# An antibody Fv against a bacterial KaiB domain, mutation by mutation

The starting design was an antibody Fv sitting across a helix and a neighbouring strand of a bacterial KaiB domain-containing protein. CDR-H3 and CDR-L2 met the helix, while CDR-H1 reached over to the strand. All structures and binding outcomes here came from computational prediction, not measurement.

Target sequence: MDCSAIYKFRLYVAGDAPNSMQALENLQTLCDAHLAQHYEIEVVDVFREQMRALEDGVFMTPTLLKLEPPAVRRIVGSLKQTEDVLLALGLPPR

Starting design: VH: QVQLQESGPGLVKPSQTLSLTCSFSGFSINSPYSVLGWIRQPSGKGLEWLAHIDYDDNKYYNPSLKSRLTISKDTSKNQVSLKITSVTAADTAVYFCAHLRFLSYILRYWGQGTLVTVSS VL: DIQMTQSTSSLSASVGDRVTITCRASQSTDGKVNWYQQKPGKAVKLLIYYANILLSGVPSRFSGSGSGTDYTLTISSLQQEDFATYFCQQSYSTPLTFGQGTKLEIK

This is the structural model for those sequences.
Amino acid sequence: MDCSAIYKFRLYVAGDAPNSMQALENLQTLCDAHLAQHYEIEVVDVFREQMRALEDGVFMTPTLLKLEPPAVRRIVGSLKQTEDVLLALGLPPR
Amino acid sequence: QVQLQESGPGLVKPSQTLSLTCSFSGFSINSPYSVLGWIRQPSGKGLEWLAHIDYDDNKYYNPSLKSRLTISKDTSKNQVSLKITSVTAADTAVYFCAHLRFLSYILRYWGQGTLVTVSS
Amino acid sequence: DIQMTQSTSSLSASVGDRVTITCRASQSTDGKVNWYQQKPGKAVKLLIYYANILLSGVPSRFSGSGSGTDYTLTISSLQQEDFATYFCQQSYSTPLTFGQGTKLEIK
Repeated sequence: MDCSAIYKFRLYVAGDAPNSMQALENLQTLCDAHLAQHYEIEVVDVFREQMRALEDGVFMTPTLLKLEPPAVRRIVGSLKQTEDVLLALGLPPR
Repeated sequence: QVQLQESGPGLVKPSQTLSLTCSFSGFSINSPYSVLGWIRQPSGKGLEWLAHIDYDDNKYYNPSLKSRLTISKDTSKNQVSLKITSVTAADTAVYFCAHLRFLSYILRYWGQGTLVTVSS
Repeated sequence: DIQMTQSTSSLSASVGDRVTITCRASQSTDGKVNWYQQKPGKAVKLLIYYANILLSGVPSRFSGSGSGTDYTLTISSLQQEDFATYFCQQSYSTPLTFGQGTKLEIK
């Protein structure tokens, strides 16, 4: 059941800053390869929604939250190292 | 695995409407933040962006062709379509569909292209 | 509209050479220039985005640099599979526009 679950992510970005766009690209590539169509990504721009970042305890960008399935996981940075990211998110390595 | 495949008529007569379809596998075109578009390349020439459509159905057209272009998506078939009206020989090209990344608008995944020839 | 110019339409080089391909924008693109590789009969591939960020899975011999209006793609040690046409493209504003392409021919 869990490999068919819908993964929900929230990625905090600083506008279109290079590190933020790199994180978004890496996340989308990872999801396309490992989660097929079973994911949703919400992108939150801290310059437009600063209070949301504070409420989620986000002090650096880019920051990724995996919100579903439980448990919640956090990764700071541009998500360059695919296998490290998969491990941190509790996903099978590929 | 994300894959894109263009389908087109091959040959179209001048003044007719050119209709193109792109089928996607490995992702849903209804996914949040997806951006889908069309680029063409006349033989031996450069690439020309034609149009793209956002996940919110916002549509963007190349101003040089805007009056002749219509982009649309069919989420039930997981397809994006482009129509070009009143074609001429200048519309002869290889047509590519592409998946663009939201915000950065890089053309991350491309189809292999389909040749359309406008000839009598 | 932002015009992208690749002044060199064709380059010849040998395997092992360092190759540099240039691209100039008619106005500043704030580093939002991307590089693509096109081979006949194959899907176009993204190599570099936002001037200098290497796409995951692209060989490290590829690199990009530049800012403002002037951008370069560099192949540090040319391989036989690098024979292709290379395009720059700006994603700063619509209409999205491409350079004319530089065909890399191996001697």

Numbering runs sequentially along each chain. Antibody residues are marked VH or VL, and unmarked residues belong to the target.

One end of the helix was nonpolar: M21 lay against VH L103, VH S104 and VL Y50, and P18 against VL I53. Further along it turned acidic, with E25 forming salt bridges to VH R101 and VH R108, and D32 engaging VH R101 and VH Y109. VH Y33 covered the strand from I41 to V43, and VL K32 paired with D16 in a loop.

## CDR-H1 and CDR-L2

Trial 1, VH G26S + VH F27L + VL I53K, was predicted to diminish binding. The original VH residues had only grazed the loop around Q37, whereas VL I53 had rested on P18 and Q22. Lysine may be a poor cover for a proline ring, but the variant could not be placed reliably and no single mutation could be blamed. The start remained the working design.

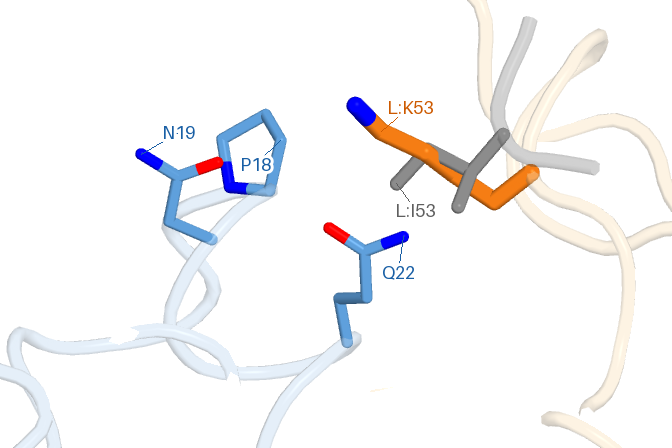
VL I53K beside P18, N19 and Q22, with the old side chain in gray, the new one in orange and target residues in blue. In every panel, a dashed line is a polar contact in that particular model; the text counts only contacts that most of the models share.

Trial 2, VH Y33V, was predicted to boost binding and became the working design. Tyrosine had lain along I41, E42 and V43, while valine touched I41 and the helix residue Q28. VH F102 now reached V43, and VH Y109 settled against D32. The smaller side chain plausibly fitted between strand and helix and let CDR-H3 approach more closely.

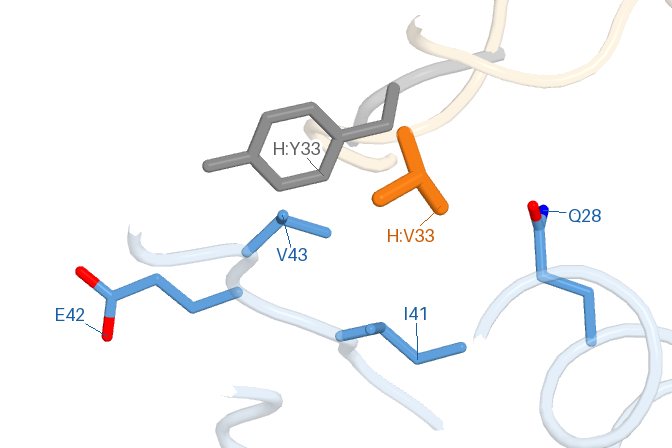
VH Y33V with target residues Q28, I41, E42 and V43.

In trial 3, VL L55R gave a far poorer predicted binder and was dropped. Leucine had leaned on E25, so arginine might seem a natural partner, yet no dependable binding mode emerged. With VH R101 and VH R108 already paired to that glutamate, another arginine may have crowded too much positive charge into one spot.

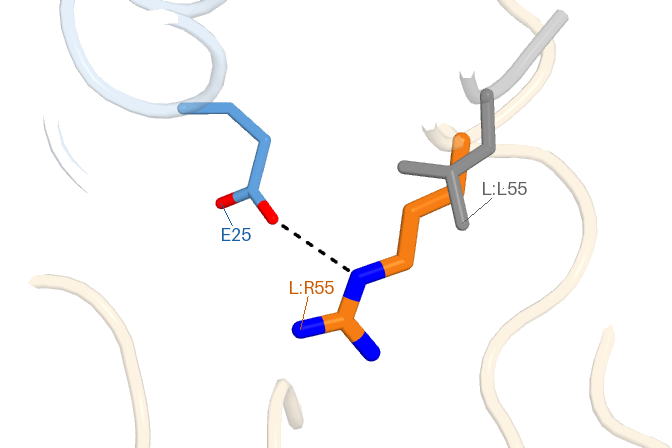
VL L55R next to target E25.

Trial 4 combined VH V33Y + VH R108K, and predicted binding was sharply reduced. This undid the valine's fit against Q28 and I41 and replaced an arginine that had bridged to E25. Lysine keeps the charge but lacks the flat guanidinium group that can grip both carboxylate oxygens. That may have compounded the reversion, though the complex was too uncertain to tell. Neither mutation was kept.

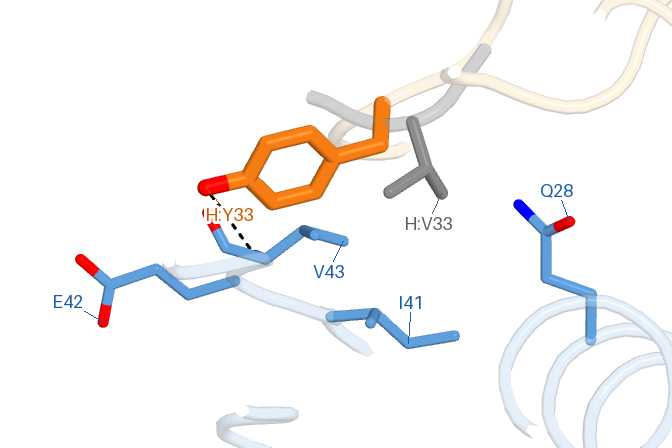
VH V33Y with target residues Q28, I41, E42 and V43.

## The surface around M21 and V43

VL Y50N, in trial 5, was computed to be strongly unfavorable. The tyrosine ring had covered P18 and M21, and with asparagine the Fv found no convincing position. A short polar amide probably could not replace that broad contact with nonpolar side chains, so tyrosine stayed.

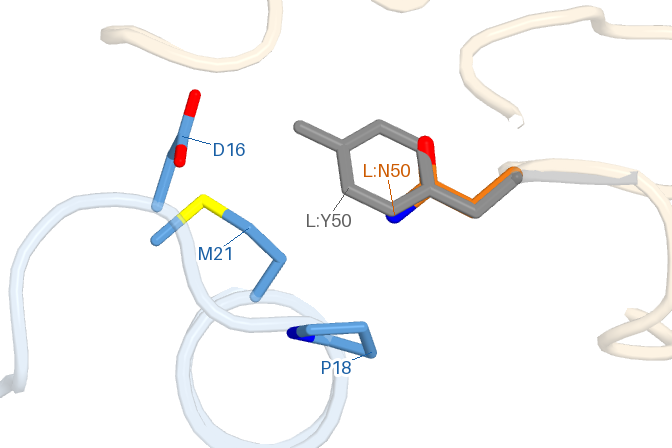
VL Y50N, laid onto the earlier design's pose, near D16, P18 and M21.

Trial 6, VH S34N + VH F102I, improved predicted binding, and both mutations were carried forward. VH position 34 made no lasting target contact before or after. At VH 102, phenylalanine's contact with V43 gave way to an isoleucine that only brushed M21, L24 and V43.

The gains appeared elsewhere in CDR-H1. VH S28 lay against Y39 and hydrogen bonded to its backbone, and VH S31 bonded to the backbone of I41. The loop may have seated better along the strand, but neither mutation could be credited separately.

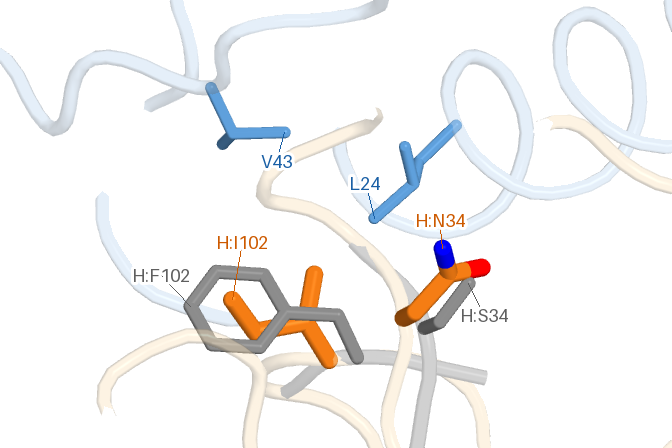
VH F102I and VH S34N with target residues L24 and V43.

Trial 7, VL Y50R, was predicted to diminish binding greatly and was discarded. In the working design, the tyrosine hydrogen bonded to the D16 backbone as well as covering P18 and M21. Arginine could in principle pair with the aspartate, but no trustworthy complex formed. As with asparagine, the likely cost was losing the ring over a nonpolar patch.

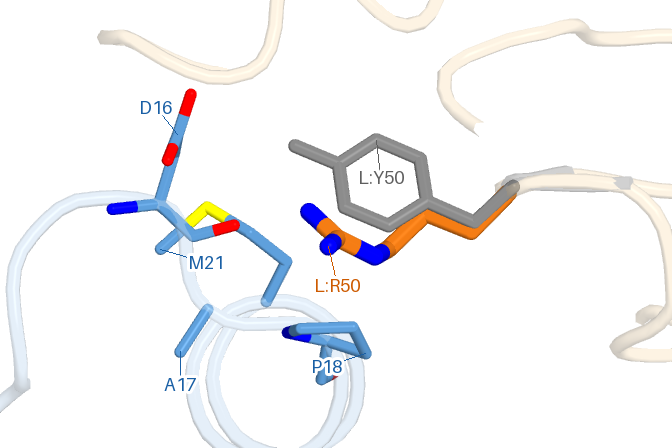
VL Y50R, superimposed on the earlier design's pose, near D16, A17, P18 and M21.

Trial 8 introduced VH N30S + VH I102Y + VH L103M and produced a better predicted binder, which became the working design. At VH 103, leucine had touched only M21, whereas the longer, flexible methionine also reached V13 and G15. VH Y102 put an aromatic ring back on V43, and VH R101 lay closer against E25. The serine at VH 30 gave up a marginal contact with E40. Wider nonpolar coverage by CDR-H3 is a reasonable explanation, although the mutations were only tested together.

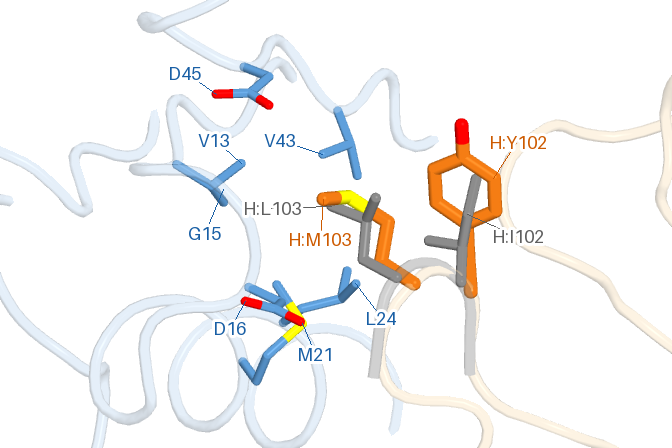
VH L103M and VH I102Y among target residues including V13, G15, M21 and V43.

## The helix from M21 to D32 and its flanks

In trial 9, VH Y109F + VL Y49H + VL Y50F was computed to be highly unfavorable and was set aside. Phenylalanine at VH 109 removed the hydroxyl that had bonded to D32. Histidine put a smaller, more polar ring where VL Y49 had met Q22 and E25, and VL F50 kept a ring for P18 and M21 but lost its hydroxyl. These conservative changes may have added up, but the variant's placement was too doubtful to show which mattered.

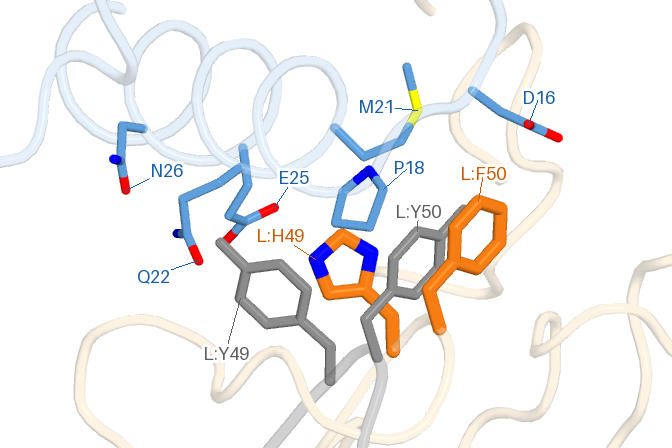
VL Y50F and VL Y49H near D16, P18, M21, Q22, E25 and N26.

Trial 10, VH R101L + VH Y109R + VL L55R, was predicted to boost binding, and all three mutations were kept. VH R101 had formed salt bridges with E25 and D32 and a hydrogen bond with T29. Leucine instead nestled against M21, L24 and E25, and other residues took over the acids. VH R109 bridged to D32 where tyrosine had made a hydrogen bond, VL R55 added a salt bridge to the E25 contact its leucine had made, and VH R108 gained a bridge to D32 and closer packing with E25. VH S104 lost touch with M21.

VL L55R had been very unfavorable alone in trial 3. Removing VH R101 may have made room for it at E25, although other residues had also changed in between. A mutation's value can depend heavily on its neighbours.

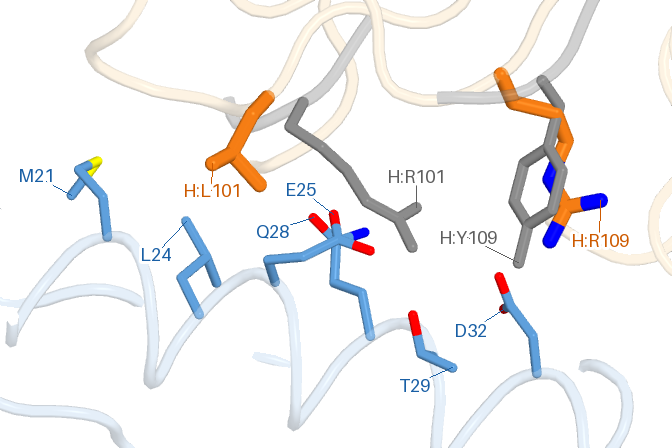
VH R101L and VH Y109R along M21, L24, E25, Q28, T29 and D32.

With VH M103K in trial 11, predicted binding was essentially unchanged. Methionine's contacts with V13, G15, M21 and D45 disappeared, and lysine sat near the like charge of R48. Meanwhile VH V33 gained contact with L24 and V43, and VH Y102 with L24, which may have offset the loss. The working design retained methionine.

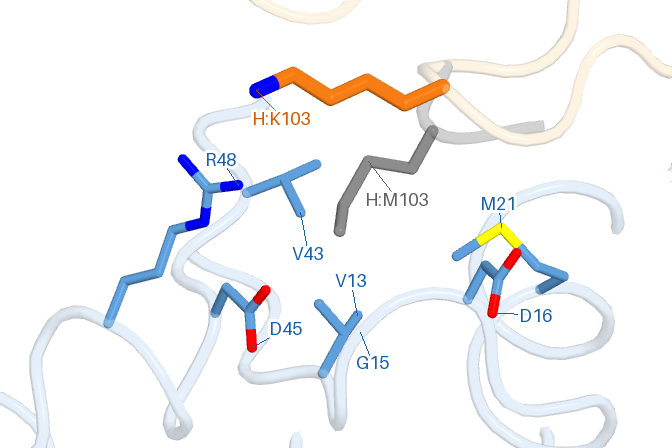
VH M103K with target residues including V13, G15, M21, D45 and R48.

Trial 12, VH G26T + VH L101K + VL I53N, gave a much poorer predicted binder and was not adopted. Lysine brought a charge to where leucine had met M21 and L24, and asparagine replaced the nonpolar contact with P18 and Q22. The glycine had merely skimmed A36 and Q37. Lost hydrophobic packing is a plausible cause, but there was no reliable structure to confirm it.

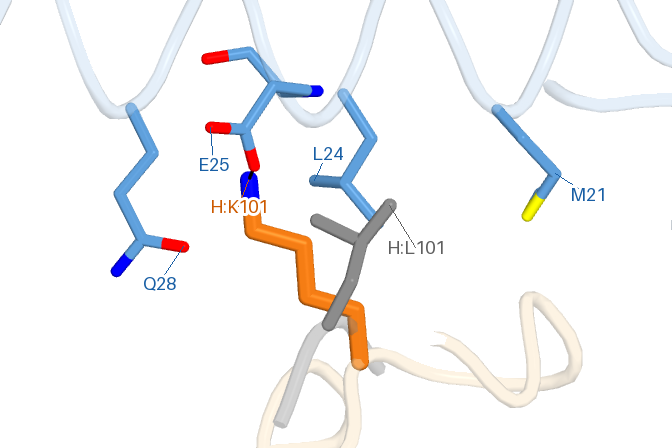
VH L101K beside M21, L24, E25 and Q28.

In trial 13, VH L101F + VH R108S + VL Y50K greatly reduced predicted binding, leaving the working design as it was. By then VH R108 lay along E25 and Q28, bridged to E25 and D32, and hydrogen bonded to T29, a network that serine is too short to span. Lysine removed the ring from P18 and M21, and phenylalanine added bulk where leucine had fitted against the helix. Any of these could explain why no clear binding mode was found.

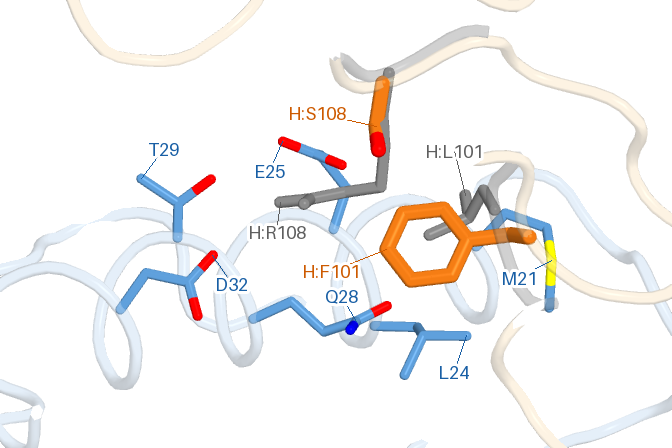
VH L101F and VH R108S, laid onto the earlier design's pose, with M21, L24, E25, Q28, T29 and D32.

Trial 14, VH G26S + VH H99W + VH L101R, was computed to be very unfavorable and was rejected. The glycine had only light contact with A36 and Q37, as did the histidine with Q28, and tryptophan may have been too large there. Restoring arginine gave up leucine's fit on M21 and L24 and recreated the VH R101, VH R108 and VL R55 cluster of trial 3. That agrees with charge crowding, though an uncertain complex with several mutations cannot establish it.

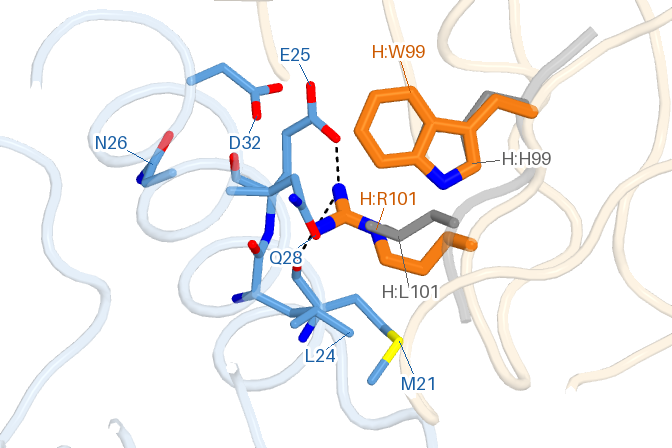
VH L101R and VH H99W near M21, L24, E25, N26, Q28 and D32.

## CDR-L3, CDR-H2 and the VL framework

VL L96F, in trial 15, improved predicted binding and joined the working design. Neither side chain at this CDR-L3 position made steady contact with the target, but VH S104 regained its contact with M21. This position usually lies where VL meets VH, so the larger ring may have supported CDR-H3 from behind.

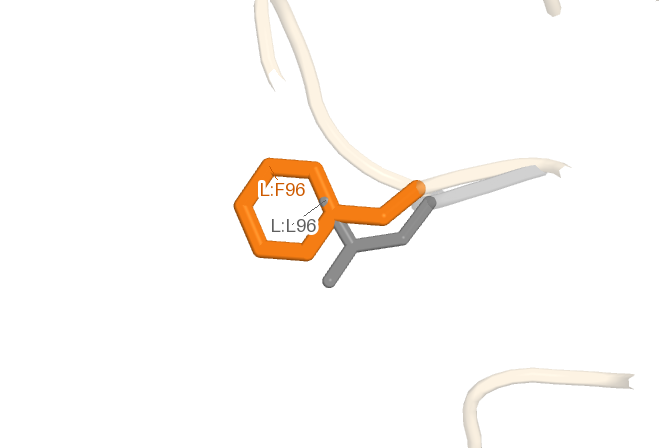
VL L96F, with no target residue close enough to be drawn.

Trial 16, VH Y60S, left predicted binding about the same and was not carried forward. Neither tyrosine nor serine engaged the target from this CDR-H2 position, which probably explains why losing the ring mattered so little.

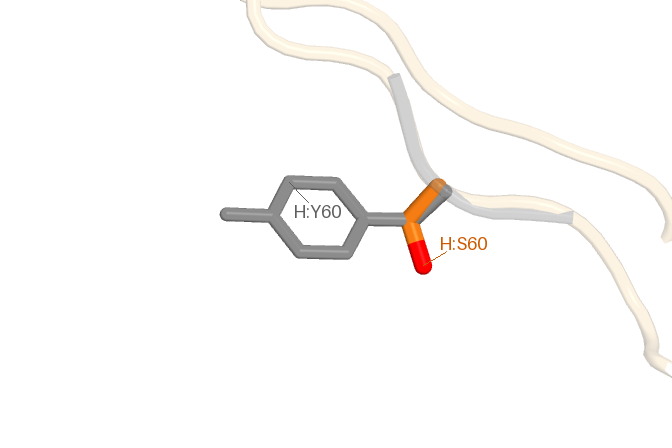
VH Y60S, with no target residue near enough to appear.

In trial 17, VL Y49F was computed to be roughly neutral, and tyrosine was retained. Phenylalanine lay against Q22 and E25 just as tyrosine had, suggesting that this framework residue contributed mainly through its ring.

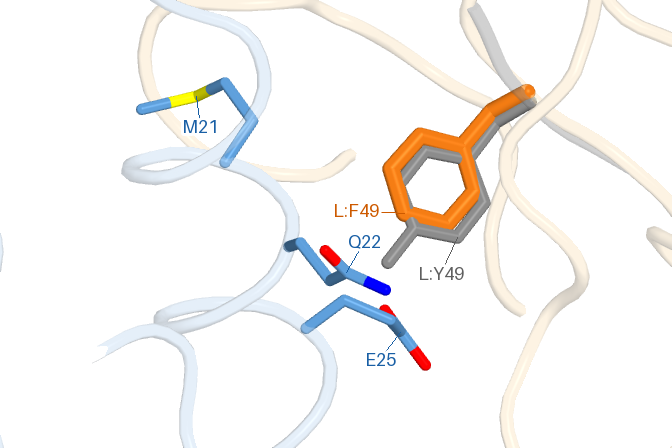
VL Y49F beside M21, Q22 and E25.

## The interface as a whole

The best design was the one from trial 15, a far better predicted binder than the start, with a confidently modelled interface. It carried VH N30S + VH Y33V + VH S34N + VH R101L + VH F102Y + VH L103M + VH Y109R + VL L55R + VL L96F.

Final design: VH: QVQLQESGPGLVKPSQTLSLTCSFSGFSISSPVNVLGWIRQPSGKGLEWLAHIDYDDNKYYNPSLKSRLTISKDTSKNQVSLKITSVTAADTAVYFCAHLLYMSYILRRWGQGTLVTVSS VL: DIQMTQSTSSLSASVGDRVTITCRASQSTDGKVNWYQQKPGKAVKLLIYYANILRSGVPSRFSGSGSGTDYTLTISSLQQEDFATYFCQQSYSTPFTFGQGTKLEIK

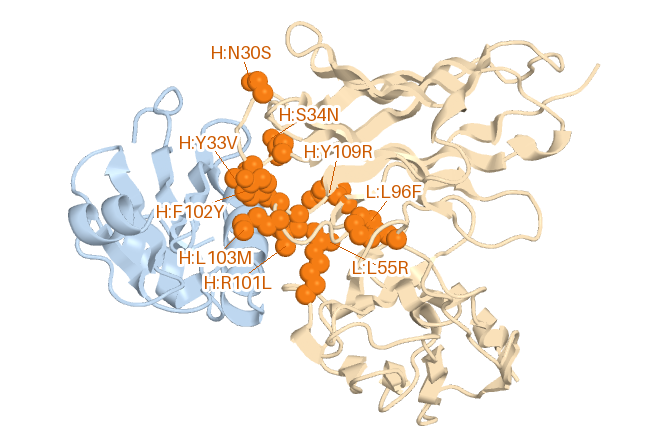
The whole final complex, with the target in pale blue, the binder in pale orange and side chains that differ from the start as orange spheres.

The predictions favored nonpolar cover over P18, M21 and L24, supplied by VL Y50, VL I53, VH L101 and VH M103, although lysine was tolerated at VH 103. On the strand they favored a compact valine at VH 33, with VH Y102 beside it on V43. Either tyrosine or phenylalanine suited VL 49, and phenylalanine at VL 96 helped without steadily touching the target.

For the acidic residues, the favored arrangement had VH R108 spanning E25, T29 and D32, VL R55 on E25 and VL K32 on D16. The salt bridge from VH R109 did not persist in the final model, so its role was less certain.

The clearest things to avoid were asparagine or arginine in place of VL Y50, and arginine at VL 55 while VH 101 was also arginine. Variants that replaced VH R108 or made VL 53 polar were also poorer predicted binders, though those changes always came with others.